A methionine on a helix rich in basic residues is the most distinctive feature of this site on the target, a bacterial plasmid maintenance system killer protein. The binder is a helical miniprotein of 91 residues.

Target sequence: MRKMKFELLFTDHAKEQMRELMHQKAKKSVFKAVAKVLGLMETDLRHPSLNTHKYSEIEGPNGEDVFESYAQNRTPGAYRIFWHYGPDKGKITIIEICHHP

Starting binder sequence: DEIGKGWSLEDAWSLFREAVRRGSRKPKNKEAYNRLPPELKPLLDELIEELYKFNQVDDGDEDSEEMTRAHAAFVKAYDRFFDRAEELEAA

A model of the two together, with the target as the first chain:
Amino acid sequence: MRKMKFELLFTDHAKEQMRELMHQKAKKSVFKAVAKVLGLMETDLRHPSLNTHKYSEIEGPNGEDVFESYAQNRTPGAYRIFWHYGPDKGKITIIEICHHP
Amino acid sequence: DEIGKGWSLEDAWSLFREAVRRGSRKPKNKEAYNRLPPELKPLLDELIEELYKFNQVDDGDEDSEEMTRAHAAFVKAYDRFFDRAEELEAA
């Protein structure tokens, strides 16, 4: 099985959401789970545990298809990671990291 | 030369993201690290160290004193690094 490696890019919005998550004292293990999933996306984007599917309600800035992947943890209300391929080959852009779509 | 430094907030983010993924105390992307303004390097080194310590704490008790202190130290180091990086890029 060929595992494709991607460089992750983050929008300013996604960076702000990441910062908000890490400042939440009640969600320290959630932050660790999200970080682990982002690492998995870099090394094995098609890993089944990501439960990735197309999210048709939004598009990327150049009309890119947007996908939703999950960061599971022991706490209900798992975080969701929205991303698109590109803009360059071998890259994906994280658009949003949020508890609620 | 201050003009045309060649670094950006994206370099800072890339180095932090690498540390999150690898758990390593030393940057693998040496080119991005070397591009950082000199004053950001010790701040990043501290952030990586505190992230490493935070990752070593057992997740079994979210509210333990150890977890609380490690998280607070990590967050403080993150804010120091990125707040300063944002100031430098805006200048």
């Amino acid at each position: 099985m060929r595992k494709m490696k991607f460089e992750l890019l983050f929008t300013d919005h996604a960076k702000e959401q990441m910062r908000e998550l890490m400042h939440q004292k009640a969600k320290k293990s959630v932050f660790k789970a999200v970080a682990k999933v982002l690492g998995l996306m870099e090394t094995d984007l098609r890993h089944p545990s990501l439960n990735t599917h197309k999210y048709s309600e939004i598009e990327g800035p150049n009309g890119e298809d947007v996908f939703e992947s999950y960061a599971q943890n022991r706490t209900p209300g798992a975080y969701r990671i929205f991303w698109h391929y590109g803009p360059d080959k071998g890259k994906i852009t994280i658009i949003e990291i949020c508890h609620h779509p | 030369d201050e003009i045309g430094k060649g670094w950006s907030l994206e370099d800072a983010w890339s180095l932090f993201r690498e540390a999150v993924r690898r758990g390593s105390r030393k940057p693998k992307n040496k080119e991005a690290y070397n591009r950082l303004p000199p004053e950001l390097k010790p701040l990043l080194d501290e952030l990586i160290e505190e992230l490493y310590k935070f990752n070593q704490v057992d997740d079994g008790d979210e509210d333990s004193e150890e977890m609380t202190r490690a998280h607070a130290a990590f967050v403080k180091a993150y804010d120091r690094f990125f707040d300063r990086a944002e100031e430098l890029e805006a200048a």

All structures and outcomes here are computed, and none has been tested in the laboratory.

The methionine is target M22, and at the start binder helix 4 lies against it and its neighbors R19 and H23. Binder helix 1 spans target F10, M18, A35 and E42, while helix 3 and the following loop meet target K28, F31 and K32. Each design is made from, and compared with, the best so far, called the incumbent. Mutations always refer to the binder.

## Design 1

N55I+F74Y gives a predicted loss. In the incumbent, N55 in helix 3 only grazes target K32, while F74 in helix 4 rests on target M22 and F31. The mutant cannot be placed with confidence. A tyrosine hydroxyl may be costly between those nonpolar side chains, but the two mutations are not separated.

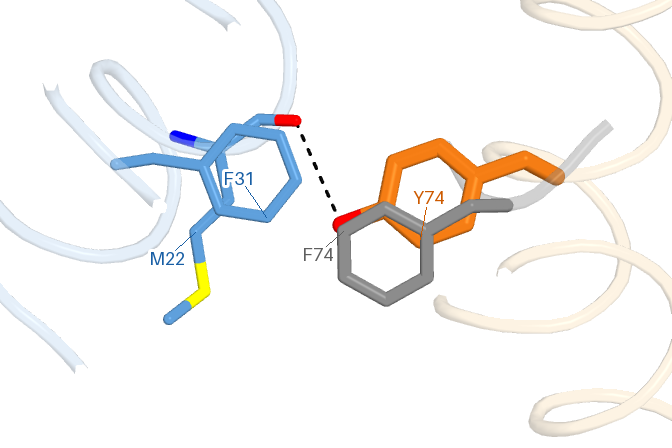
F74Y is shown beside target M22 and F31, with the old side chain in gray, the new one in orange and target residues in blue. Only one of the repeated predictions is pictured each time, with dashes for its possible hydrogen bonds; some don't hold up in repeat predictions, and the text doesn't count them.

## Design 2

D63W is strongly disfavored by the calculation. The loop aspartate makes only glancing contact with target K28, and with tryptophan no reliable complex emerges. So light a contact does little to explain the loss, although trading an acid for a bulky ring near lysines could contribute.

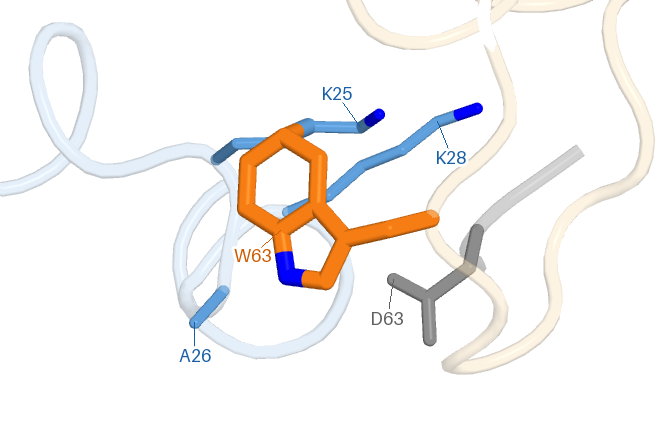
D63W is shown near target K25, A26 and K28.

## Design 3

With E10F+E62L, predicted affinity is higher, and this design becomes the incumbent. In helix 1, E10 gives up a salt bridge to target K15, and the phenylalanine lies against target E7, L8 and E42. In the loop, E62 had hydrogen-bonded to target K28 and S29, whereas leucine packs against target K25 and A26 and makes a backbone hydrogen bond to K25.

The binder also shifts, bringing its F16 onto target M22 and moving its R17 from target F10 to A35. New nonpolar packing may account for the gain, but neither mutation can be credited alone.

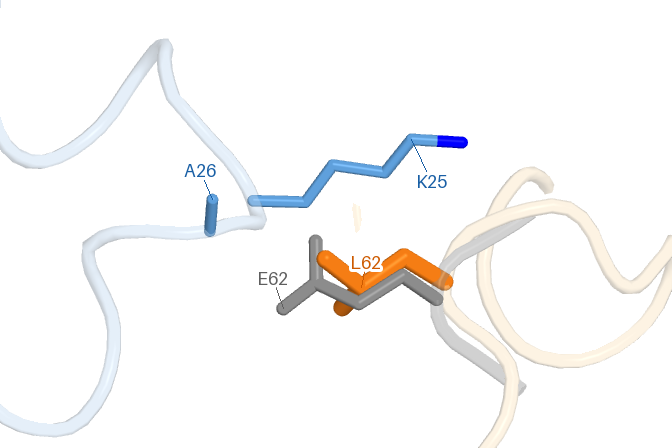
E62L is shown with target K25 and A26, the old binder superimposed on the new pose.

## Design 4

V20A+N55I lowers predicted affinity. V20 in helix 1 covers target F31, K32 and A35, but alanine scarcely reaches A35. Isoleucine at 55 loses the asparagine's hydrogen bond to target K32 and makes a backbone one to K28. Reduced coverage of the target helix is a plausible cause, though either mutation could be responsible.

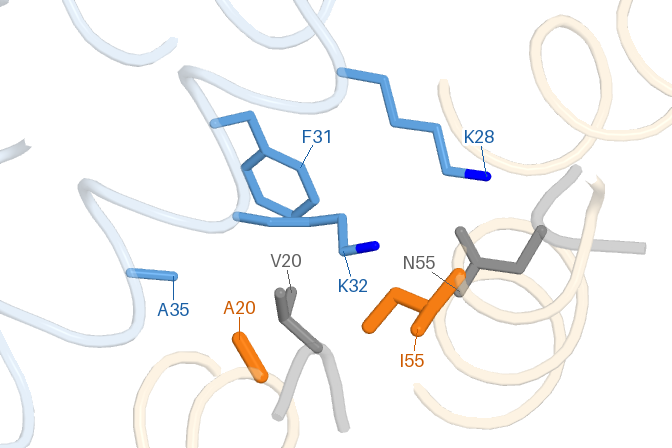
V20A+N55I is shown with target K28, F31, K32 and A35.

## Design 5

V75I produces a large predicted loss. The valine in helix 4 sits against target H23, and the isoleucine variant has no dependable binding mode. Since the difference is just one carbon, the fit here may be very tight.

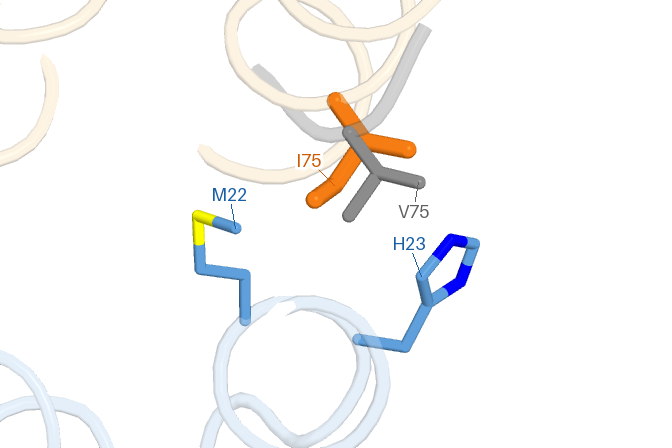
V75I is shown beside target M22 and H23.

## Design 6

F10R+W13V+R17I leaves predicted affinity about level, and the incumbent stays. Arginine at binder position 10 forms a salt bridge with target E7 but approaches the like charge of target K91. Valine at 13 keeps the tryptophan's contact with target F10 and loses M18. Isoleucine at 17 still packs on target A35 and L38, without the arginine's salt bridge to E42. Gains and losses among these helix 1 mutations may cancel.

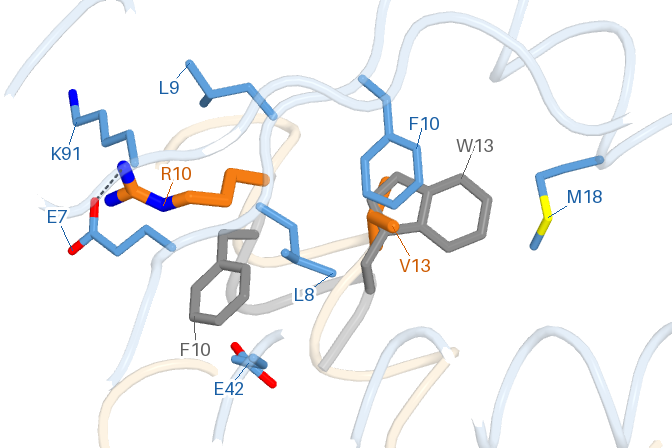
F10R+W13V is shown with target residues including E7, F10, M18 and K91.

## Design 7

The calculation is essentially indifferent to F10Y, so phenylalanine is retained. Tyrosine stays against target E7 and E42 and adds a hydrogen bond to E42, but no longer packs on L8. The polar contact may simply offset the nonpolar one it replaces.

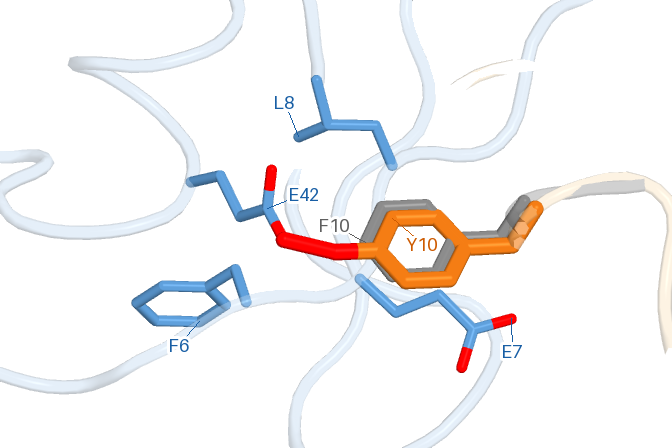
F10Y is shown with target F6, E7, L8 and E42.

## Design 8

Predicted affinity is much lower for D59W+E86Q. In the incumbent, loop residue D59 brushes target K28, and E86 in helix 4 brushes target K15. The mutant's position on the target is uncertain. Both mutations remove negative charge near lysines, which may matter, but these faint contacts offer no firm explanation.

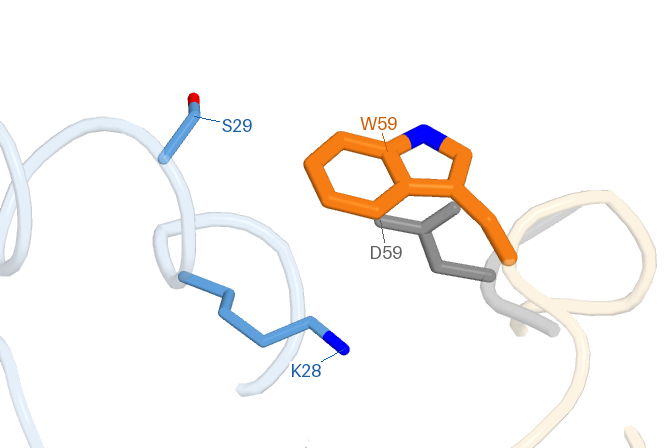
D59W is shown near target K28 and S29, the variant superimposed on the earlier design's pose.

## Design 9

W13R+R17E+N55L is disfavored by the calculation. Position 13 exchanges packing on target F10 and M18 for a positive charge close to target K15. Glutamate at 17 rests on target F10, giving up the arginine's contacts with A35, L38 and E42. Leucine at 55 touches target K32 without the hydrogen bond.

The binder moves, and its own F10 leaves target E7, L8 and E42. Placing charges against a largely nonpolar patch is a likely cost, though no mutation is isolated.

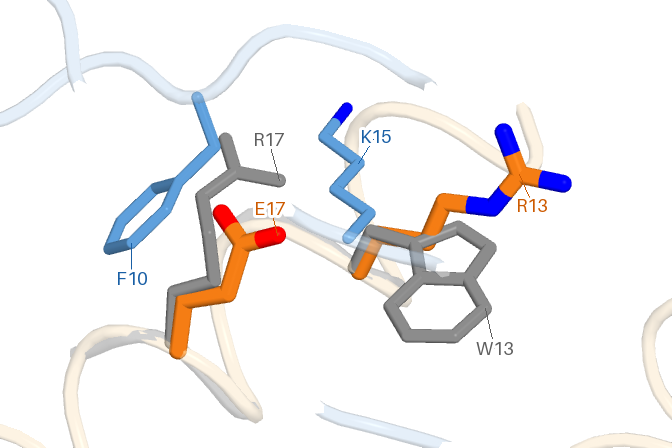
W13R+R17E is shown with target F10 and K15, the old binder superimposed on the new pose.

## Design 10

A predicted loss follows F54V+L62I. Valine in helix 3 keeps the backbone hydrogen bond to target K28 but loses the ring's packing on K28 and F31. Isoleucine at 62 reproduces the leucine's contacts with target K25 and A26. Elsewhere, binder D63 gains a salt bridge to K25 and binder Y78 leaves target R19. The smaller side chain at 54 is the more likely cause, by inference only.

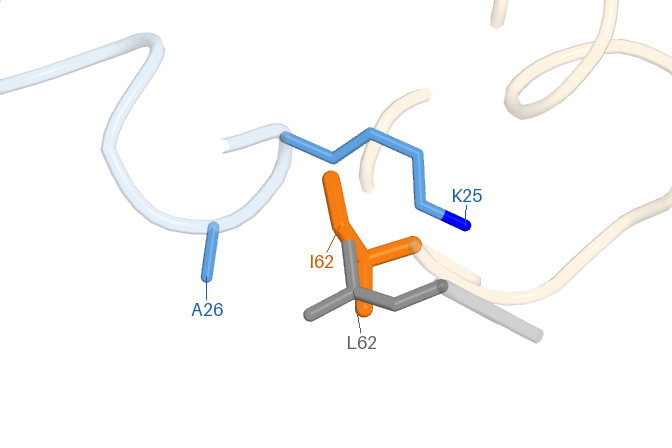
L62I is shown with target K25 and A26.

## Design 11

F54H is heavily disfavored by the calculation. Phenylalanine lies against target K28 and F31, while the histidine variant yields no trustworthy complex. Histidine keeps a flat ring but is much more polar, suggesting that this position needs a nonpolar surface.

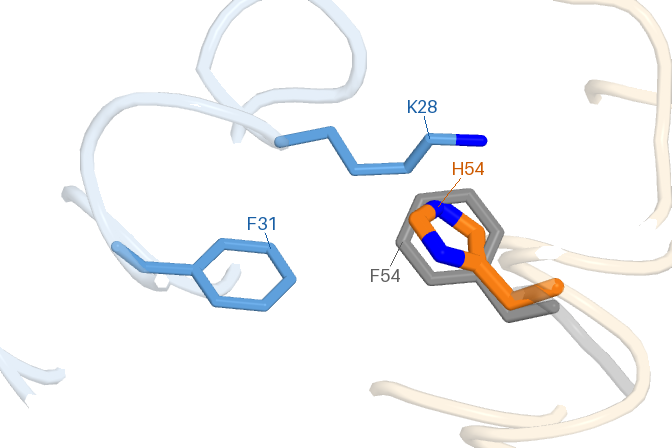
F54H is shown with target K28 and F31.

## Design 12

With V75N, predicted affinity falls sharply. The valine that packs on target H23 is replaced by an amide of similar size, and the binder is no longer confidently placed. Together with V75I, this suggests that both the shape and the nonpolar character of valine matter.

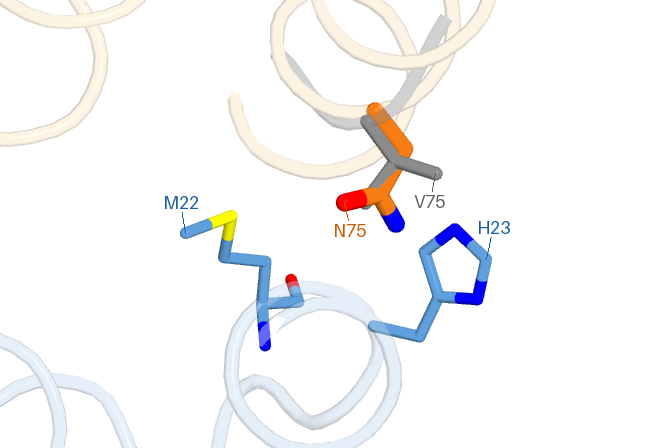
V75N is shown beside target M22 and H23.

## Design 13

F10R alone brings a large predicted loss. Arginine abandons the phenylalanine's packing on target L8 and E42, lies along E7 and L9, and makes a salt bridge to E7 while nearing K91. These are the same contacts as in design 6, so they cannot explain the different outcome. W13V, R17I or both apparently compensated there.

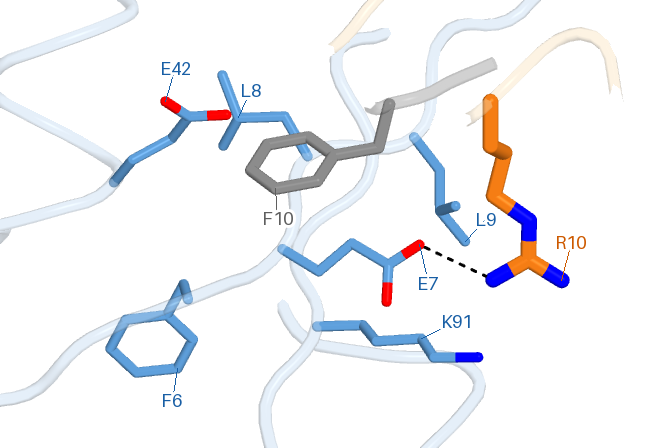
F10R is shown with target residues including E7, L8, L9, E42 and K91.

## Design 14

For L51R, predicted affinity is far lower. The leucine in helix 3 packs on target F31, and no convincing arrangement is found with arginine. The mutation probably spoils a nonpolar contact while bringing positive charge toward target K28 and K32.

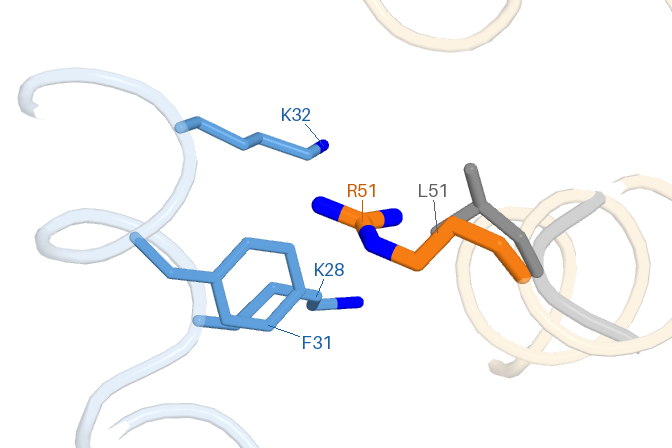
L51R is shown near target K28, F31 and K32, the variant superimposed on the earlier design's pose.

## Design 15

R17M yields a predicted gain and is carried into the new incumbent. Methionine preserves the arginine's packing on target A35 and L38 and also reaches target M18, while binder M67 gains contact with target K25. The salt bridge to target E42 disappears. A flexible nonpolar chain seems to suit this patch better than a charged one, consistent with the isoleucine in design 6 and the glutamate in design 9.

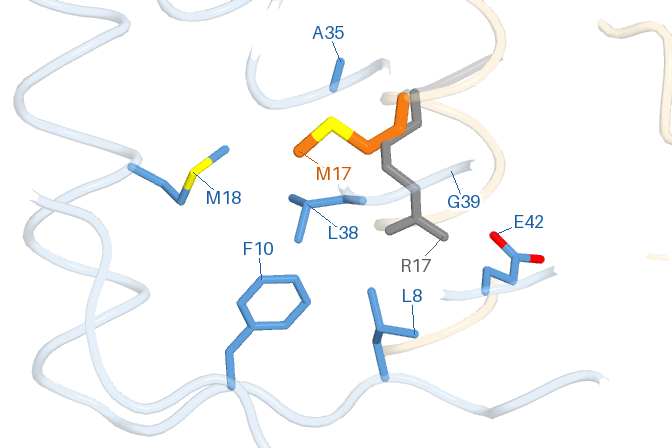
R17M is shown with target residues including M18, A35, L38 and E42.

## Design 16

F54L+N55D makes little predicted difference and is not adopted. Leucine keeps the packing and backbone hydrogen bond with target K28 but loses F31, and binder M67 leaves target K25. Aspartate turns the hydrogen bond with target K32 into a salt bridge. That may repay the lost packing, or leucine may simply be large and nonpolar enough.

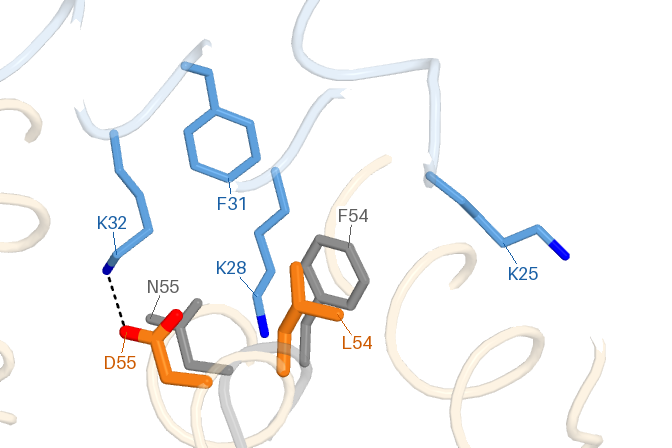
F54L+N55D is shown with target K25, K28, F31 and K32.

## Design 17

F10D+P42A+Y78L is favored by the calculation and replaces the incumbent. Aspartate at binder position 10 leaves target E7, L8 and E42 for a salt bridge with K15, the partner of the original glutamate. Position 42 in helix 3 has no persistent target contact as either proline or alanine, so any effect is probably on the binder's own fold.

In helix 4, leucine at 78 keeps the tyrosine's contact with target M22 but releases R19, against which binder W13 and F82 now pack. The share of each mutation in the gain is unknown.

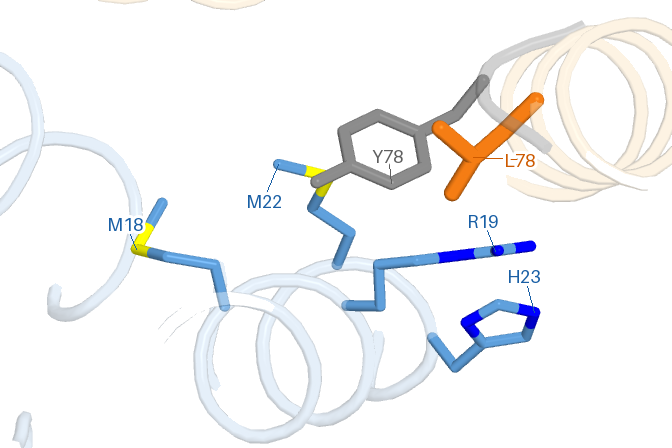
Y78L is shown with target M18, R19, M22 and H23.

## Design 18

Predicted affinity is roughly unchanged by R21L+F82L, and the incumbent stands. Leucine at 21 in helix 1 loses the salt bridge to target E42, keeps L38 and G39, and adds A35. Leucine at 82 packs on target R19 as phenylalanine did. Binder D83 gains a salt bridge to R19, while binder W13 and V20 lose target R19 and A35, respectively. These exchanges appear to balance.

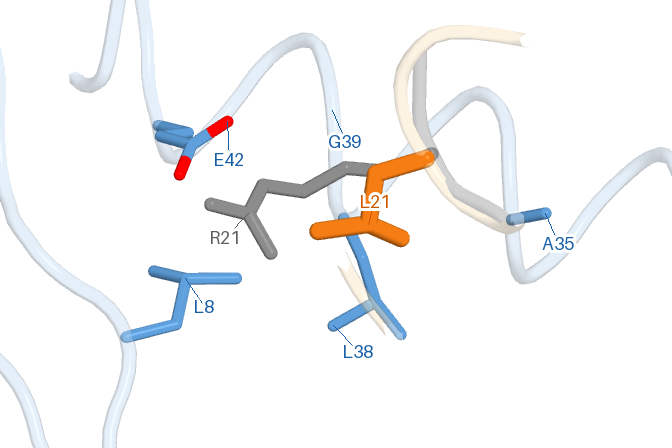
R21L is shown with target L8, A35, L38, G39 and E42.

## Final design

Design 17 is the best overall, with a confidently modelled interface and much higher predicted affinity than the start. It differs from the start by E10D+R17M+P42A+E62L+Y78L.

Final binder sequence: DEIGKGWSLDDAWSLFMEAVRRGSRKPKNKEAYNRLPPELKALLDELIEELYKFNQVDDGDLDSEEMTRAHAAFVKALDRFFDRAEELEAA

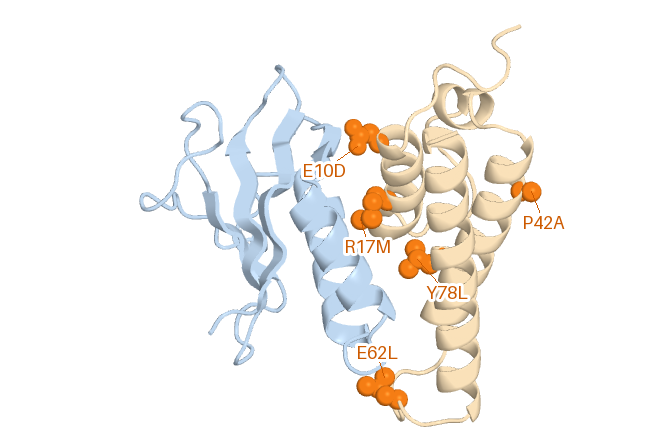
The final complex shows the target in pale blue and the binder in pale orange, with side chains that differ from the start as orange spheres.

## What the target asks of a binder

The predictions favor a nonpolar center with acidic residues around it. In the final model, binder F16, F74 and L78 surround target M22, while binder V20, L51 and F54 cover target F31. Binder W13 spans target F10, K15, M18 and R19, and binder M17 settles on target F10. The clearest preferences, each supported by single mutations, are methionine over arginine at 17, leucine over arginine at 51, a nonpolar ring over histidine at 54, and valine at 75 against target H23. Leucine at 62, against target A26, and leucine at 78 are supported only in combination with other mutations.

Around this center, binder D10 pairs with target K15, D59 with K28 and K32, D63 with K25, and D79 with R19. Binder H71 hydrogen-bonds to the target backbone at M22 and K25. Positive charge finds a partner at target E42, through binder R21 and R22, although R21 appears replaceable when F82L accompanies the change.

The calculation argues against introducing charged or polar side chains into the nonpolar contacts, enlarging V75, placing arginine alone at binder position 10, or replacing D63 with tryptophan. On weaker evidence from combined mutations, it also discourages tryptophan at 59, alanine at 20 and valine at 54.